A tryptophan on a loop of the target, a CBM1 domain-containing protein from Morchella, lay against two helices and the tail of an 81-residue minibinder. All structures and outcomes described here were predicted by computer, and none was measured.

Target sequence: MLAVMPAVMGQTVALWGQCGGSGYTGATTCASGSTCVAQNEWYSQCITSTTSTASTTSATTLKTSTSTTTLKTSTTTTSTASTSSATGGVKYIFSFGDSYSATGFWVGGTAPSASNPLGNPTFPGSTTSGGANWVGYLVTEFNPTTALSYNFASSGAAVNNSIVSSWGTPLTTQVATFLQYLGTGGPWSSDDSVFVFWIGINDIWNSYALDVDQAALHAKLMDEIFKLVQQLYDVGARKFMFMSVPPVEKTPSQLVYSDAVRANEVVQIADYNSQLVSRTATWKAGKTGTTVWQFDTQPAFNQVISNPAAYGYVDATTVCQTSTCMWYDTFHPSSALHKVVAEQVAAALDSGFW

Starting binder: VDPYTDEPLKDDVPEPIKEKDFDADKIAEFFSKKLSAGDFGTVSRYIAKYHLPAGHLKKVAARLDPANQANLEGIASSFEI

Predicted structure:
């Protein structure tokens, strides 16, 4: 009889090994220094964990940056002094993007209203944050006047599936849907509406590791984005915000890859974001009466990542479905990070929108 | 078994697949067997290990019967942002 059975029942799973998932029957305890994180319903994997030791920098009075991030390069604002008042000004937020923005909205459903600013589904909407995302916070908490969200963002969206393929409804279709339902009608005007683009995360995720001319690929994406932006301009859109790709390399999903893989991801994000800034400026040139905001999400994300305890998070890498985890799943930030983004977006819009 | 090594899928540092090493027919044969057996965990693990982008997975999906195609699409979309 083997009192010390060679099969020690408490075997640990090595770093990168499978530790769970629907249908998995093996060991579930990760080796020291790693934790079991679900990549999807069927696959959980041991990934490295990060331990915070900066407990003395509590969030009690830490400056929550209210400034728009330090946008590098040209920030072009041609705002005219708006005469909108809190008593008369209804504002419209038309958003386009991916799961970082999606609320599950359908333009053919219940329209947004003062008592129901997301329209459908009702606040917080159907999000990936475990609660409200930045769109919900923008129109319910940080709006100086009534703000109504018409949110065309779709989980998994890339710009154009023929350029970089993804599984979501692409930006091309999102803009086409706006044009179909609201392009020649609807409640909005040039002066009371902002068109917000937060797109490119899935384009980068699906292409950064490919052996292709990355700068040329990103240029094709910019050609497509600004073709779509021009279509909105042609029907009366005059206020545009462009949000940069955040530090995707710092998501739990990407932390499983080598330093070299993530370093390349950083380079491609930086090139995409640099081209977004330069092409925004080029497109805007000569368009009198047009206001553009270039909102950099990198500082907002890094603010939270560098001091997670200030935002109620246990660290910058833990995944769980409670408010103490920065990540709701391996790809998607939870609500407190979204709230930081929303507050900063609202502050940026003080100049020429609200 | 891993289509590139003919050995069990190893738990080592994940690395994205290089474009020149991508073989949609070979991966489709492998995924067809796993999906038909209900082994979605091995398919998910392979996608994550090799960081297979949506464009590659759509080429693989096009080579599968309709039921396996639908299951692969469900798995693949769970890795998107």
């Amino acid at each position: 009889m083997l009192a010390v059975m060679p099969a020690v029942m408490g075997q640990t799973v090595a770093l990168w090994g499978q530790c769970g998932g629907s249908g998995y029957t093996g060991a579930t305890t990760c080796a020291s220094g790693s934790t079991c994180v679900a990549q999807n319903e069927w696959y959980s994997q041991c990934i490295t964990s990060t331990t915070s030791t900066a407990s003395t920098t509590s969030a009690t009075t830490l400056k929550t940056s209210t400034s728009t991030t330090t946008l590098k390069t040209s920030t072009t604002t041609t705002s005219t002094a708006s005469t909108s008042s809190a008593t008369g000004g209804v504002k419209y937020i038309f958003s386009f993007g991916d799961s970082y923005s999606a609320t599950g909205f359908w333009v053919g459903g219940t329209a947004p209203s003062a008592s129901n600013p997301l329209g459908n589904p009702t606040f917080p909407g159907s999000t990936t944050s475990g609660g409200a995302n930045w769109v919900g916070y923008l129109v319910t908490e940080f709006n100086p006047t009534t703000a109504l969200s018409y949110n065309f963002a779709s989980s998994g969206a890339a710009v154009n599936n023929s350029i970089v393929s993804s599984w979501g409804t692409p930006l091309t279709t999102q803009v086409a849907t706006f044009l179909q339902y609201l392009g020649t009608g609807g409640p909005w005007s040039s002066d009371d509406s902002v068109f917000v683009f937060w797109i490119g995360i899935n384009d980068i995720w699906n292409s950064y590791a490919l052996d292709v001319d990355q700068a040329a690929l990103h240029a094709k994406l910019m050609d497509e984005i600004f073709k779509l932006v021009q279509q909105l301009y042609d029907v009366g859109a005059r206020k545009f915000m462009f949000m940069s790709v955040p530090p995707v390399e710092k998501t739990p999903s990407q932390l499983v890859y080598s330093d070299a893989v993530r370093a390349n991801e950083v380079v491609q994000i930086a090139d995409y974001n640099s081209q977004l800034v330069s092409r925004t400026a080029t497109w805007k040139a000569g368009k009198t009466g047009t206001t553009v905001w270039q909102f950099d999400t990198q500082p907002a994300f890094n603010q939270v990542i560098s001091n997670p305890a200030a935002y109620g998070y246990v660290d910058a890498t833990t995944v769980c479905q409670t408010s103490t985890c920065m990540w709701y799943d391996t790809f998607h930030p939870s609500s407190a990070l979204h709230k930081v983004v929303a507050e900063q977006v609202a502050a940026a819009l003080d100049s020429g929108f609200w | 078994v891993d289509p590139y090594t003919d050995e069990p899928l190893k738990d080592d540092v994940p690395e994205p697949i290089k474009e020149k090493d991508f073989d949609a027919d070979k991966i489709a044969e492998f995924f067809s067997k796993k999906l038909s057996a209900g082994d979605f965990g091995t398919v998910s693990r392979y996608i994550a290990k090799y960081h297979l982008p949506a464009g590659h997975l759509k080429k693989v999906a096009a080579r599968l019967d309709p039921a396996n195609q639908a299951n692969l699409e469900g798995i693949a979309s769970s890795f998107e942002i």

That tryptophan, target W167, met binder helices 3 and 4. Binder helix 2 faced target N40, W42 and Y43, while the binder's C-terminal residue sat among target Y100, I201, W205 and F331. Each mutant was made from the best design so far, initially the starting binder, and compared with it. All substitutions refer to the binder.

A76Q/E80D changed two residues resting on target W167. Binder E80 also touched target S166 and hydrogen-bonded to N206 and the W167 backbone. The result was a large predicted loss. The mutant could not be placed reliably, so its contacts were unknown. Glutamine may have crowded the tryptophan, or the shorter aspartate may have fallen short of its partners.

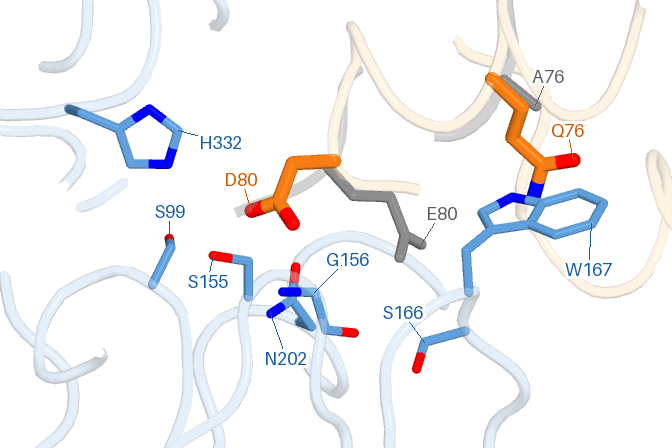
A76Q/E80D laid onto the earlier pose near target S166, W167 and N202, with old side chains in gray, new ones in orange and target residues in blue. These views use one predicted model apiece and draw its polar contacts as dashes; the text counts only contacts that most of the models share.

E15Q/E73F replaced a loop glutamate that grazed target Y257, S258 and V261, and a helix 4 glutamate lying against target W167. A predicted loss followed. Q15 brushed only Y257, and although F73 still met W167, binder K58's neighbour on that ring, S77, no longer did. The bulky phenyl group may have shifted how helix 4 sat on the tryptophan.

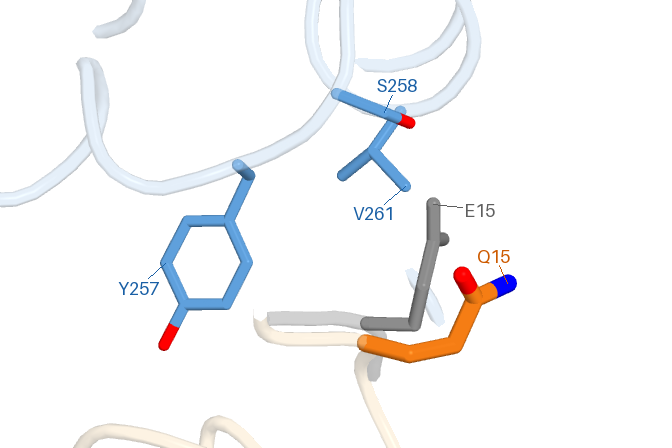
E15Q beside target Y257, S258 and V261.

In P53K/F79V, the original proline touched target N206, and the phenylalanine contacted target N40, W205 and F331. This pair gave a large predicted loss. K53 touched W205 and N206 and bonded to the W205 backbone, but V79 retained only F331. New contacts apparently could not offset removing the aromatic ring, the proline's rigidity, or both.

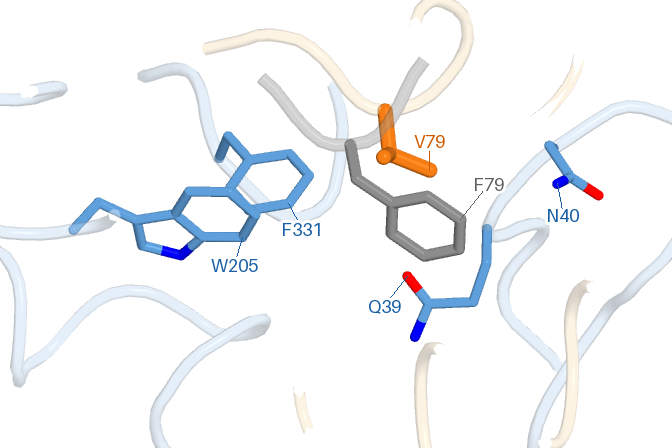
F79V among target N40, W205 and F331.

P14N/A76P removed a loop proline lying against target W16, V256 and Y257, and replaced the alanine on target W167. The predicted loss was large, and no dependable binding geometry emerged. Proline lacks the amide hydrogen that helical bonding requires, so distortion of helix 4 was a plausible cause.

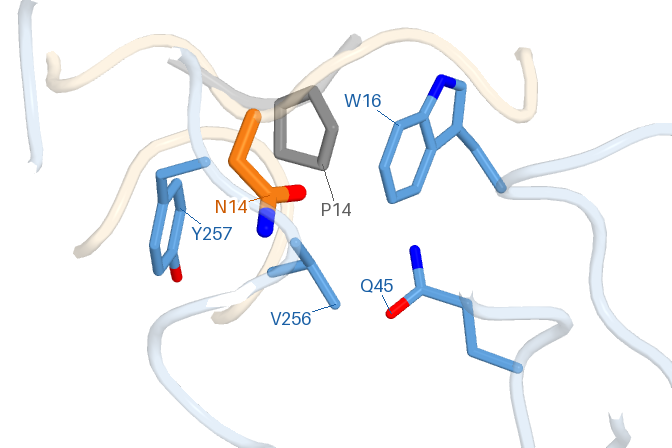
P14N superposed on the earlier pose, with target W16, V256 and Y257.

H51L/L57I altered a histidine nestled among target W205, Y208 and Y257, with hydrogen bonds to Y208 and Q254, and a leucine that only skimmed target W167. It brought a large predicted loss and left the binder's position uncertain. Leucine can neither form those bonds nor offer a flat ring, although the β-branched isoleucine might also have strained helix 3.

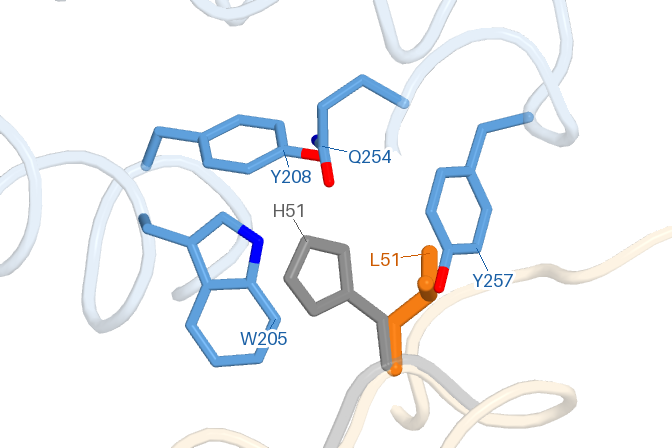
H51L overlaid on the earlier pose among target W205, Y208, Q254 and Y257.

K58G/E80D shortened the glutamate bonded to target W167 and N206, and removed a lysine that lay along W167 while bonding to target S165 and the S166 backbone. The outcome was a large predicted loss, without a trustworthy pose. Both substitutions probably weakened the hold on the same target loop.

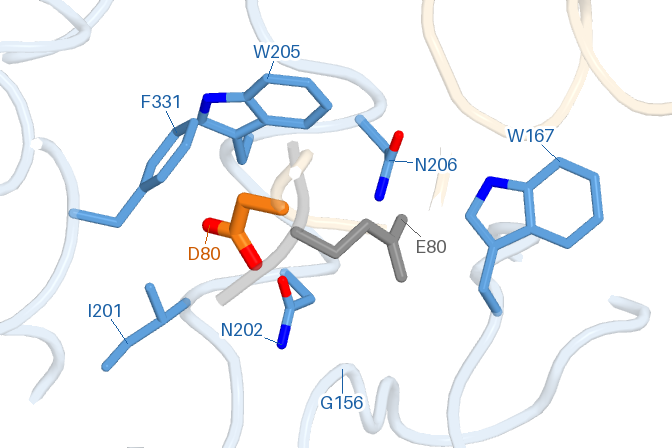
E80D laid onto the earlier pose near target W167, N202 and N206.

S44L/K58R exchanged that lysine for arginine and replaced a serine that hydrogen-bonded to target N40 and touched Y43. This mutant showed a predicted loss. R58 reproduced the lysine's contacts, whereas L44 leaned on target W42 and Y43 without the N40 bond. Binder I75 also left W42, and binder F79 left N40, suggesting that leucine was too bulky here.

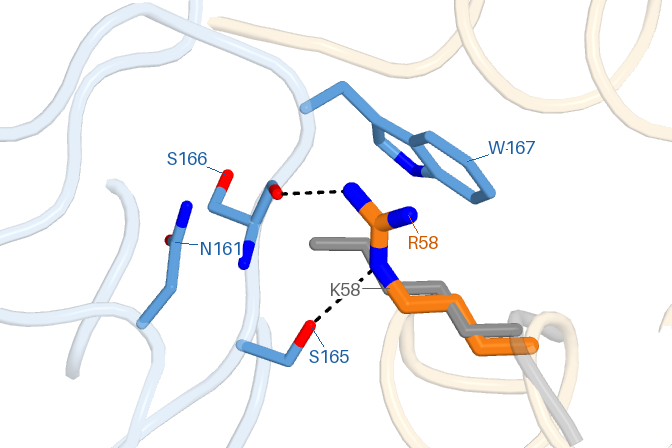
K58R alongside target S165, S166 and W167.

K58G/I81V took the lysine off the target's W167 loop and trimmed the terminal isoleucine, which touched target Y100, I201, W205 and F331 and made backbone bonds to S99, G156 and N202. A loss was predicted. G58 hardly reached W167, while V81 kept the backbone bonds but traded W205 for target H332. Because this loss was milder than that of K58G/E80D, the aspartate had probably contributed there.

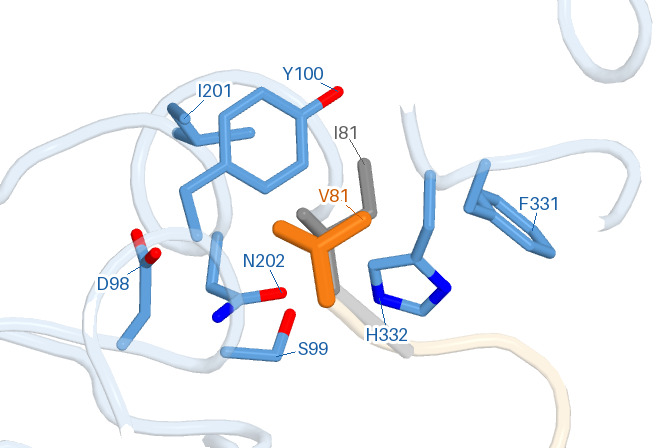
I81V surrounded by target Y100, I201, F331 and H332.

P8A/A48E changed a proline with no persistent target contact and a helix 2 alanine that touched target Y43 and bonded through its backbone to target Y257. The pair produced a predicted gain and was carried forward. E48 kept both contacts and added a hydrogen bond to target Q45, a likely source of the gain. A8 made no lasting contact, but nearby binder D12 took over contacts with target W16 and G17, so a loop adjustment may also have helped.

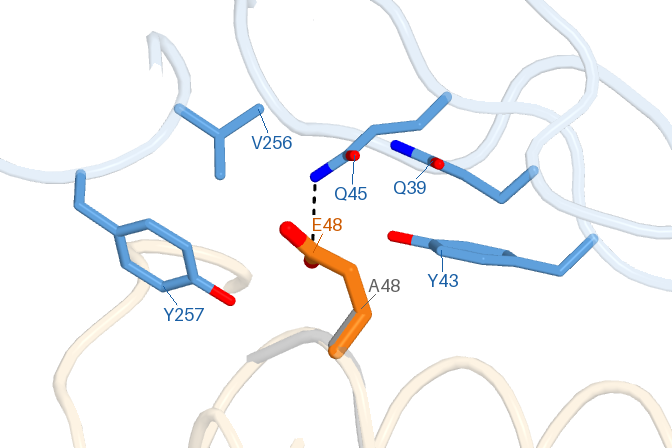
A48E with target Y43, Q45 and Y257.

E19Q/E73N neutralized two glutamates, one at the fringe of target L210 and D211 and the other against target W167. The predicted loss was large, and the complex could not be modelled with confidence. Asparagine may have been too short to cover the indole, and it also favors helices less than glutamate does.

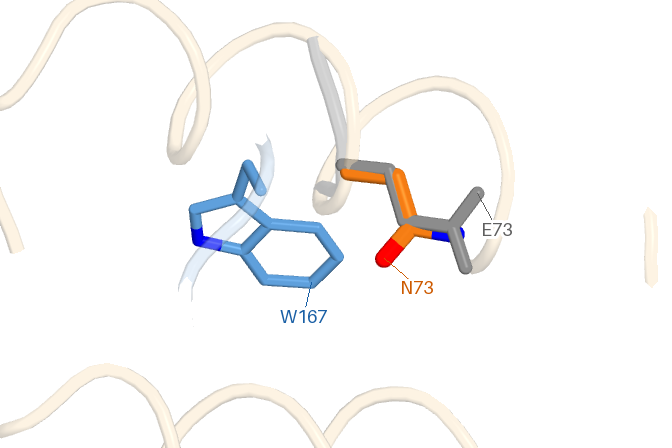
E73N superposed on the earlier pose beside target W167.

E73D/I75V removed one carbon from each of two helix 4 side chains, which contacted target W167 and W42, respectively. This caused a large predicted loss, with no reliable placement. Helix 4 may have needed the longer side chains to reach both tryptophans, and both replacements are also poorer helix formers.

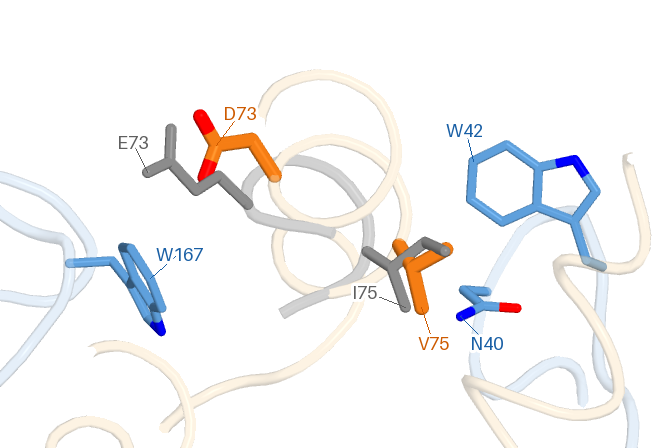
E73D/I75V overlaid on the earlier pose with target N40, W42 and W167.

A54V/K58T altered two helix 3 residues that engaged target S165, S166 and W167; the alanine's backbone also bonded to target N206. A large predicted loss resulted. V54 kept its contacts and pressed against N206, but T58 scarcely met W167, and binder E48 lost its bond to target Q45. Lost reach at 58 or added bulk at 54 may have shifted the binder.

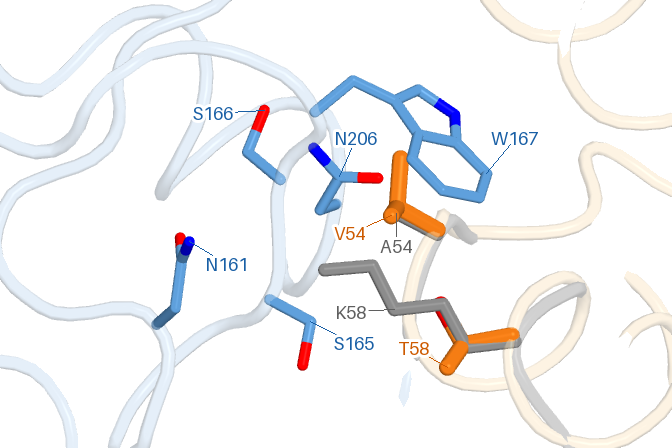
A54V/K58T facing target S165, S166, W167 and N206.

S44D/S78A replaced two serines hydrogen-bonded to target N40, the first of which also touched target Y43. The mutant suffered a large predicted loss, and its pose was unresolved. Alanine has no hydroxyl, and aspartate brings a charge without serine's ability to donate a hydrogen bond, so the pairing with N40 may have been disrupted.

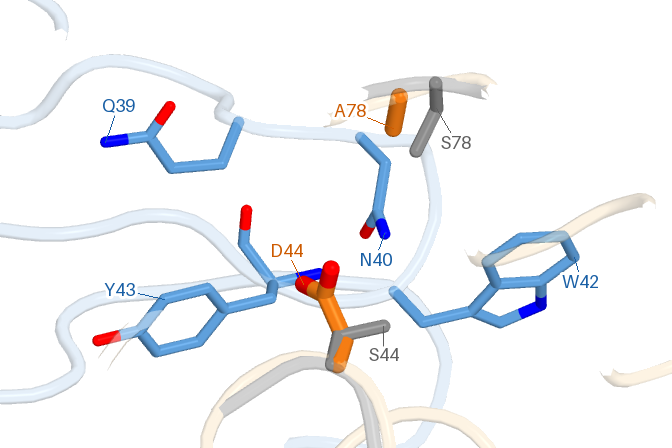
S44D/S78A laid onto the earlier pose around target N40, W42 and Y43.

P14N/S77K changed the proline against target W16, V256 and Y257 together with a serine on target W167. It yielded a predicted gain and became the best design so far. N14 gave up W16 but hydrogen-bonded to the V256 backbone, K77 stayed on W167, and binder E48 gained a bond to target Q39. Either the new bonds or lysine's long aliphatic stem could have helped. The result also implicated A76P in the earlier P14N/A76P loss.

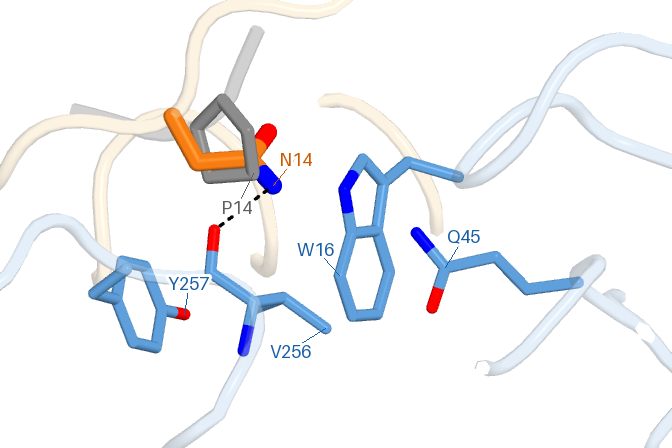
P14N next to target W16, V256 and Y257.

E19K/A54I reversed the charge of a glutamate now lacking any stable target contact and enlarged the alanine beside target S166, W167 and N206. The prediction was a large loss. K19 found no steady partner, while I54 added packing against target S165 and N206. These contacts did not explain the loss, but both mutants with a β-branched residue at 54 fared badly, suggesting limited room or a cost to the helix.

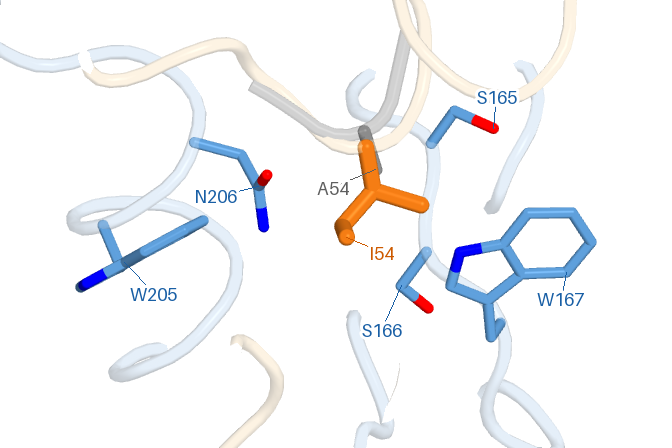
A54I beside target S165, S166, W167 and N206.

E19Q/I81F changed the same free glutamate and the terminal isoleucine held among target Y100, I201, W205 and F331. A gain was predicted, and both substitutions were kept. F81 preserved those contacts and the backbone bonds while also reaching target V248, whereas Q19 merely grazed target D211. Fuller occupation of the hydrophobic pocket was the likelier explanation, consistent with the loss seen when a mutant carried the smaller valine.

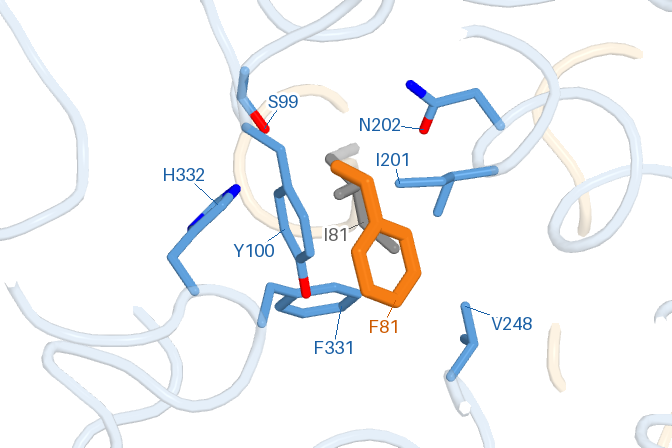
I81F among target Y100, I201, V248 and F331.

H56Y/F81Y replaced a histidine that brushed target L210 and added a hydroxyl to the ring in that pocket. The prediction was essentially unchanged, so the best design so far was retained. Y56 settled against L210, and Y81 hydrogen-bonded to target T251 and S253. Those bonds may only have repaid the cost of removing water from the hydroxyl.

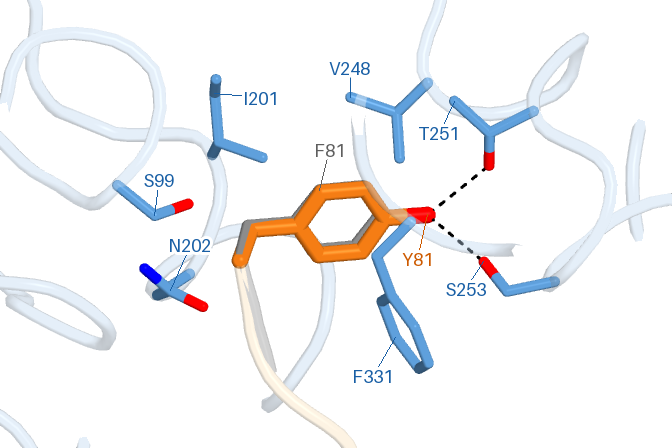
F81Y with target V248, T251, S253 and F331.

The best design overall was P8A/P14N/E19Q/A48E/S77K/I81F, a large predicted gain over the start, with a confidently modelled interface.

Final binder: VDPYTDEALKDDVNEPIKQKDFDADKIAEFFSKKLSAGDFGTVSRYIEKYHLPAGHLKKVAARLDPANQANLEGIAKSFEF

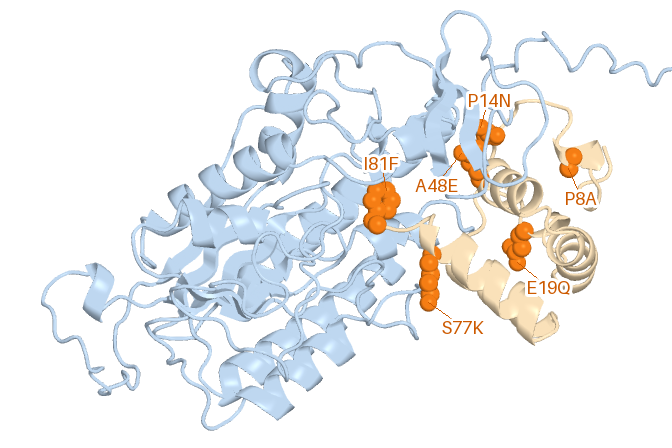
The whole final complex, with the target in pale blue, the binder in pale orange and side chains that differ from the start as orange spheres.

Because substitutions came in pairs, preferences at single positions remained inferences. The predictions favored an aromatic residue at binder position 81, filling the target pocket lined by Y100, I201, W205, V248 and F331 while its backbone bonded to S99, G156 and N202. Nearby, they favored retaining binder H51, P53, F79 and E80. Around target W167, the preferred binder residues were alanines at 54 and 76 and long, flexible side chains in K58, E73 and K77. Elsewhere, the predictions favored polar partners: binder S44 for target N40, E48 for target Q45, and N14 for the target V256 backbone, with binder I75 covering target W42. They argued against β-branching at 54, proline in helix 4, shorter side chains at 58, 73 or 80, and exchanging the hydrogen bonds of S44 or H51 for leucine.